# Shaping a nanobody against a MoaD/ThiS family protein

An exposed β-strand poses a mixed chemical problem. Its backbone offers hydrogen bonds only to a partner in the proper alignment, while its side chains set greasy, polar and charged groups close together. Our site, on a MoaD/ThiS family protein from Legionellaceae, combines such a strand with acidic residues on a neighbouring strand, loop and helix.

Target sequence: MEVSVSFPGALNHLSNSFIVNDKIYWKELLSDVLKTKYKYLFEDDLPKDYILLYLNGIKIDTLNYIKLTDKDSLNILSAISGG

Starting nanobody: QVQLVETGGGLVQPGGSLRLSCAASGFTVSDYIMGWARQVPGKGLEWVSYITASGGTDYQSSVKGRFTISRDNAKSTVYLQMNSLKPEDTAVYYCARASSPVAVPKGPGGFAYWGQGTQVTVSS

In silico complex, binder last:
């Protein structure tokens, strides 16, 4: 299956469509793609306070136990401003 | 050590068929996303097809319906059946394995292991 992820700020270079193995969870994909940078967006499977998650255009509060569905689009946004 | 060896390329007339084989060693082929990419003369490397660990497949739009990727886990071999070949299919075809058993970015950049390639030429 194929899904897409948009990463915020300095992580935007990791934004892509990904070919993924079946029957995995969003956490597994993001851990694999982000590796050590996972901690910049998440703490214990929850997004940090300044991180917003939109799955298929719908705001969600967590990716815990959410399996990937073909054509899913996850947008990860940062609410932090420099000022 | 991971090795991928492609065979089955050759010269074929338009409308013809070829089957490419990719002999894999040094890993369990069913654990990884495997794929085929091609280098068309004068162009960059482009993705052709992939197969996931559970057997899910997909194809570049230009080959969908004509090419079929498959896998024989007992023989550690990945195949690309190419039917209704066109001159624009002329390329060096590479077998590839994803760097991760979880996912790979779409396109050839997410694959870490490549074979030597096999030439496919479609000409009258």
């Amino acid at each position: 299956m194929e899904v897409s992820v948009s990463f915020p700020g300095a992580l935007n270079h990791l934004s892509n469509s990904f070919i993924v193995n079946d029957k995995i969870y969003w956490k597994e994909l993001l851990s694999d793609v982000l590796k050590t940078k996972y901690k910049y967006l998440f703490e214990d499977d929850l997004p940090k306070d300044y991180i917003l998650l939109y799955l298929n255009g719908i705001k969600i509060d967590t990716l815990n136990y959410i399996k990937l569905t073909d054509k899913d689009s996850l947008n990860i946004l940062s609410a932090i401003s420099g000022g | 050590q991971v090795q991928l060896v492609e065979t089955g390329g050759g010269l074929v007339q338009p409308g013809g068929s070829l089957r490419l084989s990719c002999a894999a060693s040094g890993f369990t082929v069913s654990d990884y996303i495997m794929g085929w990419a091609r280098q068309v003369p004068g162009k960059g490397l482009e993705w052709v097809s992939y197969i996931t660990a559970s057997g899910g497949t997909d194809y570049q739009s230009s080959v969908k319906g004509r090419f079929t990727i498959s896998r024989d886990n007992a023989k550690s071999t990945v195949y690309l059946q190419m039917n209704s070949l066109k001159p624009e299919d002329t390329a060096v075809y590479y077998c590839a394995r994803a760097s991760s058993p979880v996912a790979v970015p779409k396109g050839p950049g997410g694959f870490a292991y490549w074979g030597q390639g096999t030439q496919v030429t479609v000409s009258s």

Numbering runs sequentially along each chain, with no antibody scheme. All structures and binding outcomes here are computed rather than measured.

The nanobody's CDR3 loop starts out lying along the strand, its V102, V104 and K106 pairing backbones with target N21, I19 and S17. Each design mutates the best nanobody so far, called the reference, and is compared with it.

## 1. S54K and P105N

S54 in CDR2 hydrogen-bonds to target D22, and P105 in CDR3 rests on target N16 and F18. The predicted call for S54K with P105N: binding barely changes, so the reference stays.

K54 makes a backbone hydrogen bond to target D22 but sits near the like-charged target K23, perhaps offsetting any attraction. N105 keeps proline's contacts.

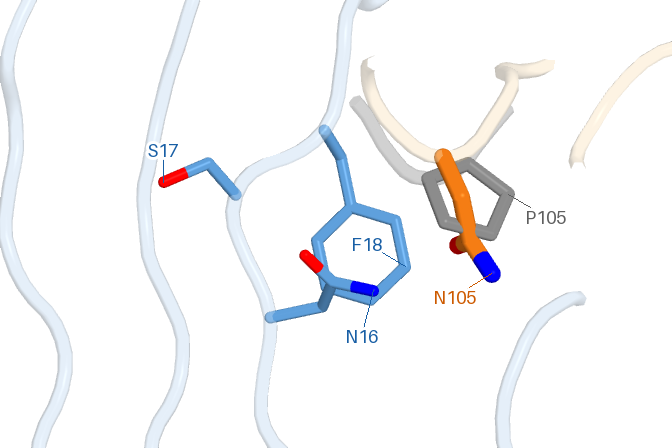
P105N beside target N16, S17 and F18, with the old side chain gray, the new one orange and target residues blue. These views use one predicted model apiece and draw its polar contacts as dashes; only those that persist from model to model count as bonds in the text.

## 2. S54Y and D58K

S54Y replaces the serine bonded to target D22, while D58K reverses a CDR2 charge near target E2. The mutations lower predicted affinity and are dropped.

No reliable pose emerges. Lysine near glutamate looks attractive on paper, but its effect cannot be separated from that of the bulky tyrosine.

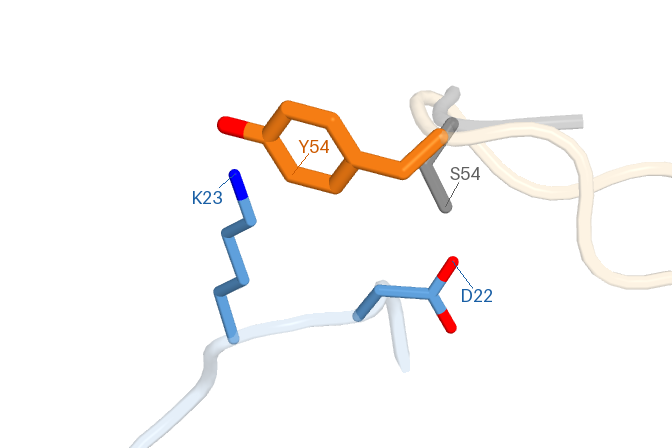
S54Y near target D22 and K23.

## 3. V102L and V104E

The side chains of these strand-pairing valines touch target D32 and I19, respectively. V102L with V104E is likely a setback for modelled binding, so both valines stay.

The pose is uncertain. A charge beside the greasy target I19 could be costly, as could leucine's extra bulk.

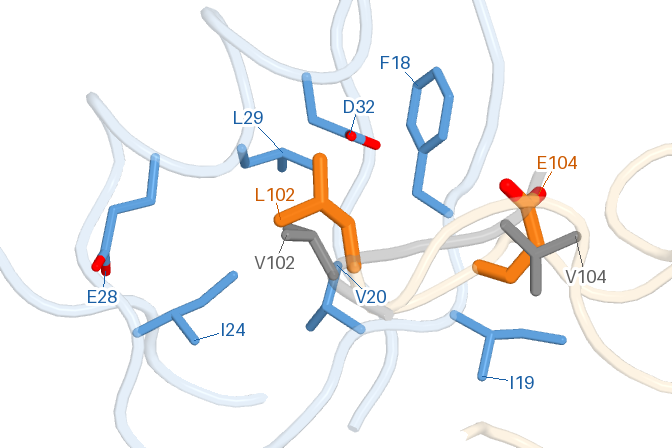
V102L and V104E laid onto the reference pose, near target I19, V20, L29 and D32.

## 4. S54E and K106P

S54E puts an acid where serine bonds to target D22. K106P removes a lysine that salt-bridges to target E2 and pairs with target S17. The prediction is weaker binding, and neither is kept.

The complex cannot be placed with confidence, though charge repulsion and proline's missing backbone NH are both plausible causes.

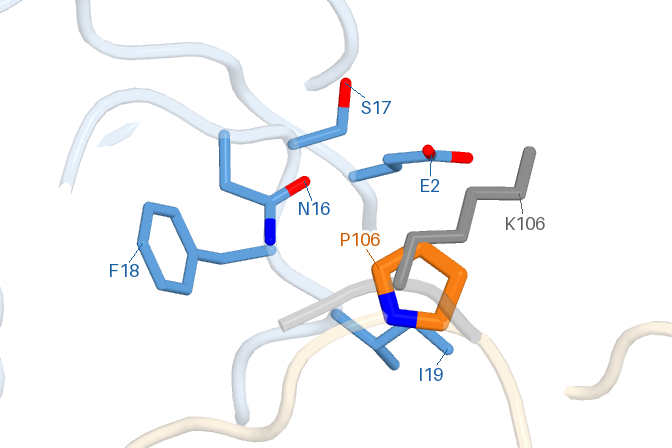
K106P near target E2, S17 and I19.

## 5. D31Q and D58L

D31 in CDR1 grazes target N21, and D58 sits near the like-charged target E2. Together, D31Q and D58L greatly boost predicted affinity, and this design becomes the reference.

Q31 makes no lasting contact, while L58 settles against target I19. Trading repulsion for hydrophobic packing is the likelier explanation, although neither mutation is tested alone.

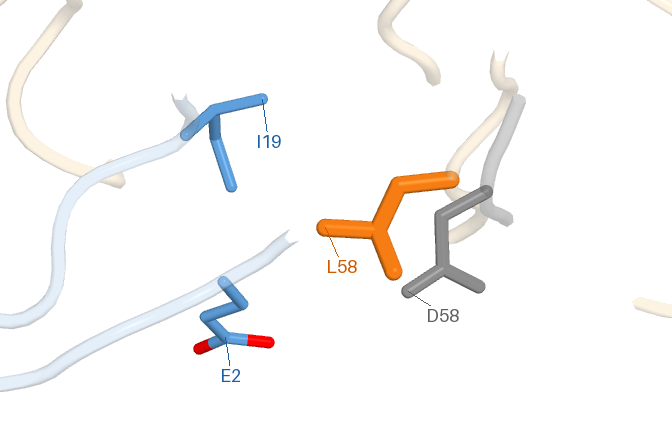
D58L beside target E2 and I19.

## 6. A98P

A98, at the start of CDR3, has no persistent contact with the target. A98P is likely an improvement in computed binding and joins the reference.

Proline makes no steady contact either, and the model loses V102's backbone bond to target N21 and A103's packing against target V20. The contacts do not explain the gain; proline may restrain the loop.

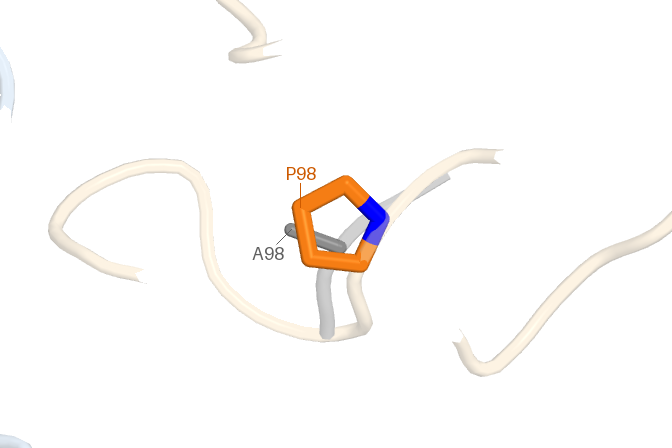
A98P, with no target residue close enough to draw.

## 7. T52I

T52 in CDR2 brushes target M1, I19, V20 and N21. The predicted call for T52I: essentially no change in binding, so threonine stays.

Isoleucine leans on target N21, but a greasy contact with a polar residue may be worth little.

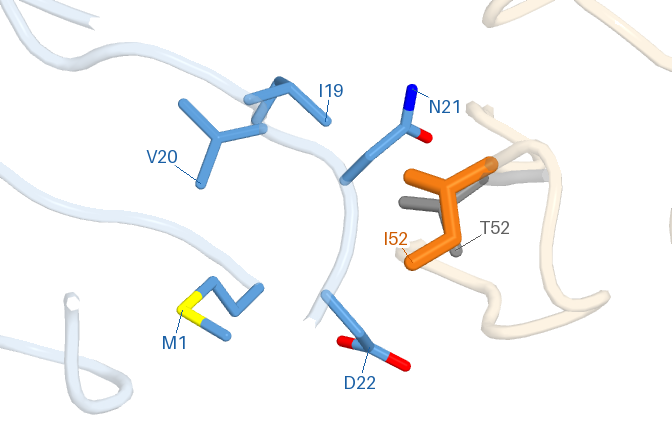
T52I among target M1, I19, V20 and N21.

## 8. V102H and V104W

V102 lies against target D32, and V104 both pairs with and packs against target I19. V102H with V104W severely compromises predicted affinity and is discarded.

There is no dependable pose to inspect. The rings may be too large to let the backbones meet.

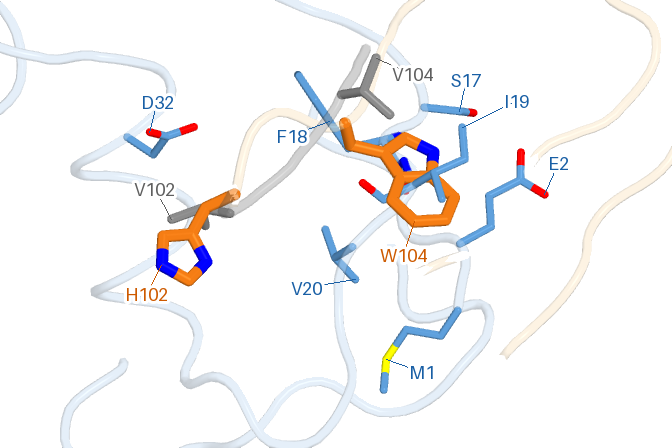
V102H and V104W laid onto the reference pose, near target F18, I19, V20 and D32.

## 9. P105Q and K106T

P105 touches target N16 and F18, while K106 salt-bridges to target E2 and lies along target S17 and I19. P105Q with K106T is a predicted setback, leaving the reference unchanged.

Q105 adds a hydrogen bond to target N16, T106 bonds to target E2 and S17, and the contacts lost in design 6 return. These gains apparently cannot replace lysine's salt bridge and reach to target I19, though Q105 may share the blame.

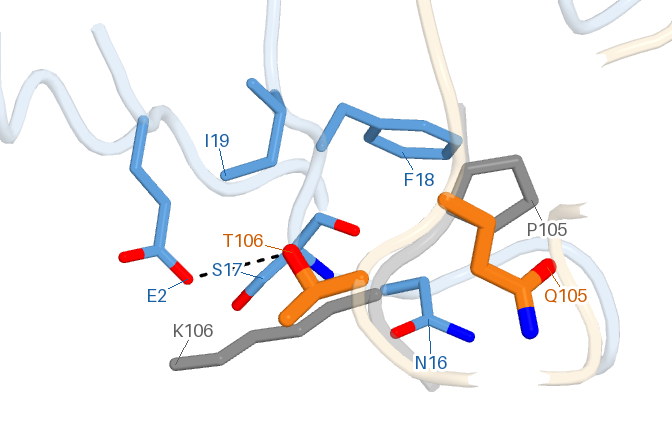
P105Q and K106T near target E2, N16, S17 and F18.

## 10. L58M

L58 rests on target I19. For L58M, the computed verdict is much the same binding, so leucine remains.

Methionine keeps that contact and also reaches target E2. Either hydrophobic side chain seems able to do the job.

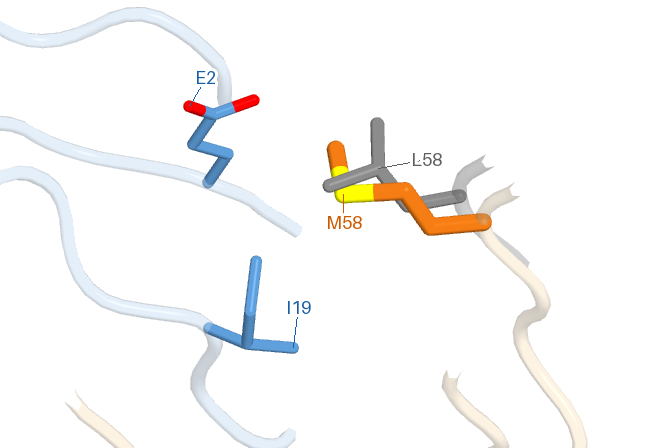
L58M beside target E2 and I19.

## 11. K106P

K106, which engages target E2, S17 and I19, now changes alone. The K106P mutation sharply cuts predicted affinity and is dropped.

Proline still touches target S17 and I19, and A103 regains target V20. But proline has neither the charge for the salt bridge nor the NH for backbone pairing, and losing those interactions probably explains the fall.

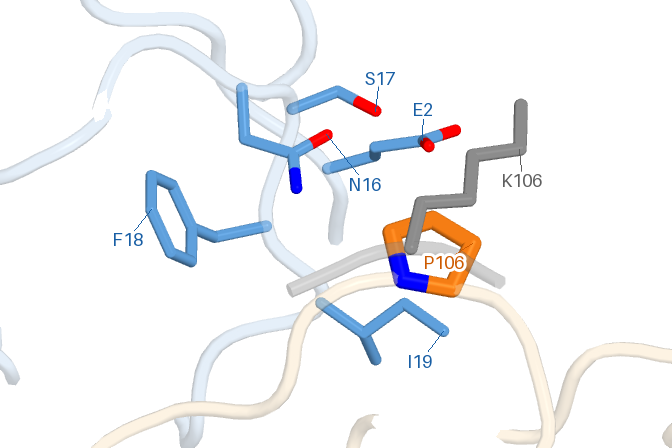
K106P alongside target E2, S17 and I19.

## 12. T52H and K106H

T52 only skims the target around M1 and V20, while K106 holds the salt bridge to target E2. T52H with K106H is likely a major setback for modelled binding, and neither is kept.

H52 hydrogen-bonds to the backbone of target M1 and V20, and H106 to target E2 and S17. However, the salt bridge disappears and L58 loses target I19, which may outweigh the new bonds.

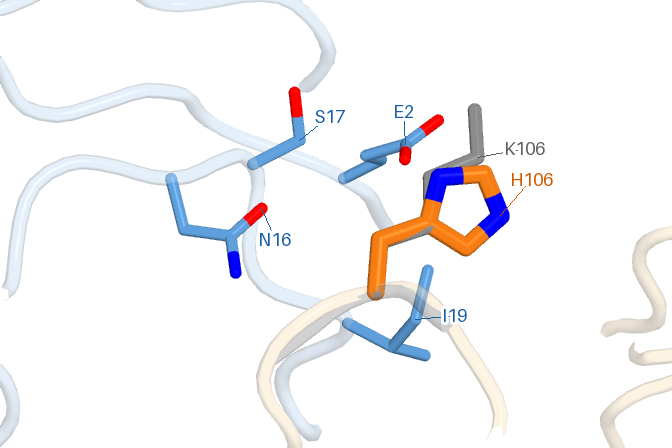
K106H near target E2, N16, S17 and I19.

## 13. V102T

V102 packs against target D32, and V102T swaps one of its methyl groups for a hydroxyl. The predicted call: far weaker binding, so valine stays.

No trustworthy pose results. Since the shape hardly changes, polarity is the suspect: a hydroxyl here may give up water without finding a new partner.

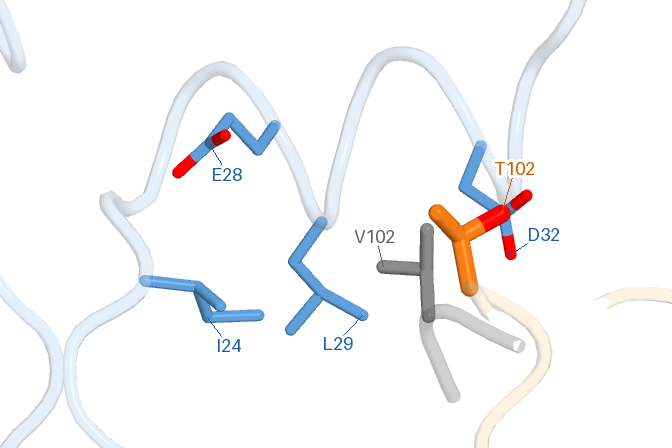
V102T laid onto the reference pose, near target I24, E28, L29 and D32.

## 14. P105R

P105 sits against target N16 and F18. The P105R mutation leaves predicted affinity about level and is not adopted.

Arginine keeps the same partners, suggesting a tolerant position. V102 and A103 recover their contacts with target N21 and V20, to no evident benefit.

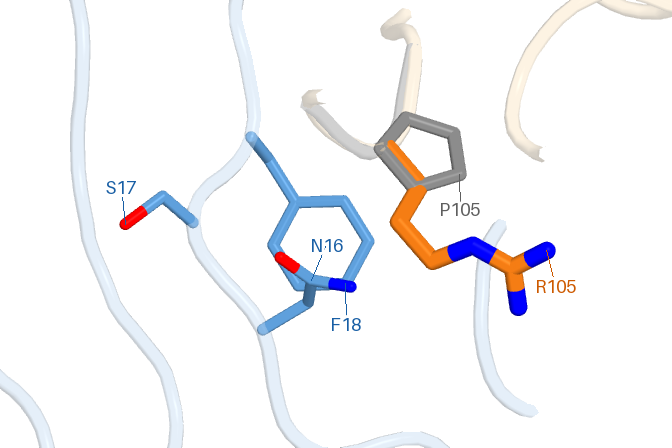
P105R beside target N16, S17 and F18.

## 15. A103F and P105I

A103 in CDR3 lightly touches target I19, V20, L29 and D32, while P105 meets target N16 and F18. A103F with P105I is predicted to be a wash, and the reference stands.

F103 spreads across target F18, L29, D32 and V33, and I105 keeps proline's partners. The contacts do not explain why the extra packing brings no gain.

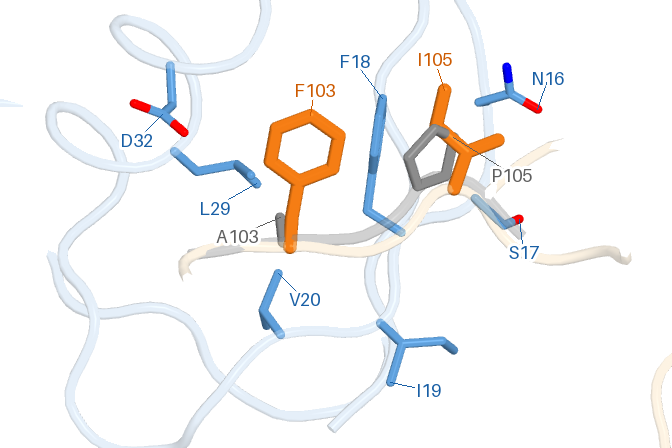
A103F and P105I near target N16, F18, L29, D32 and V33.

## 16. S54M and L58F

S54 hydrogen-bonds to target D22, and L58 touches target I19. The prediction for S54M with L58F is stronger binding, making this the reference.

M54 only grazes target D22, whereas F58 covers target M1 as well as I19. V102 and A103 regain target N21 and V20, and K106 adds a backbone hydrogen bond to target N16. Broader hydrophobic cover is a plausible cause, but neither mutation is isolated.

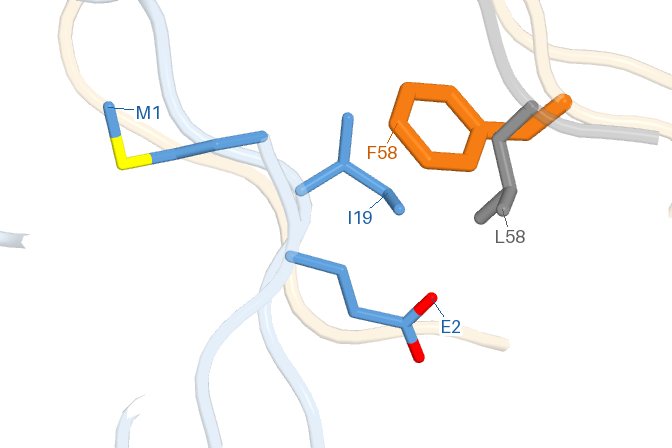
L58F beside target M1, E2 and I19.

## What this target wants

Design 16 is the overall best, carrying D31Q, S54M, D58F and A98P relative to the start. Its predicted binding is far better than the starting nanobody's, with moderate confidence in the modelled interface.

Final sequence: QVQLVETGGGLVQPGGSLRLSCAASGFTVSQYIMGWARQVPGKGLEWVSYITAMGGTFYQSSVKGRFTISRDNAKSTVYLQMNSLKPEDTAVYYCARPSSPVAVPKGPGGFAYWGQGTQVTVSS

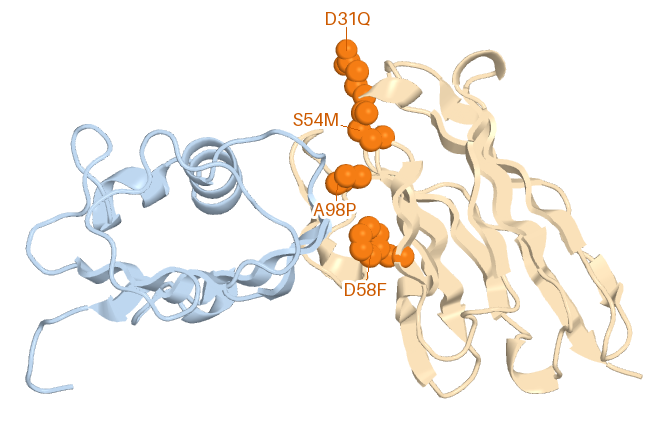
The final complex, with the target pale blue, the nanobody pale orange and side chains that differ from the start as orange spheres.

The predictions favor a CDR3 that pairs backbones with target S17, I19 and N21. That means compact, nonpolar valines at nanobody positions 102 and 104, although 104 is never varied alone, and lysine at 106 for the salt bridge to target E2. Position 105 accepts varied side chains, and proline at 98 helps without steady target contact.

Around this core, the models favor a hydrophobic residue at 58, joining nanobody I33 and Y50 over target I19. Nanobody A53 and P101 supply backbone hydrogen bonds to target N21, and S100 bonds to target D32, while the bond from S54 to target D22 appears dispensable.

The predictions argue against proline or loss of positive charge at 106, a polar group at 102, and probably extra bulk or charge at either valine. Adding contacts is not enough on its own to improve predicted binding.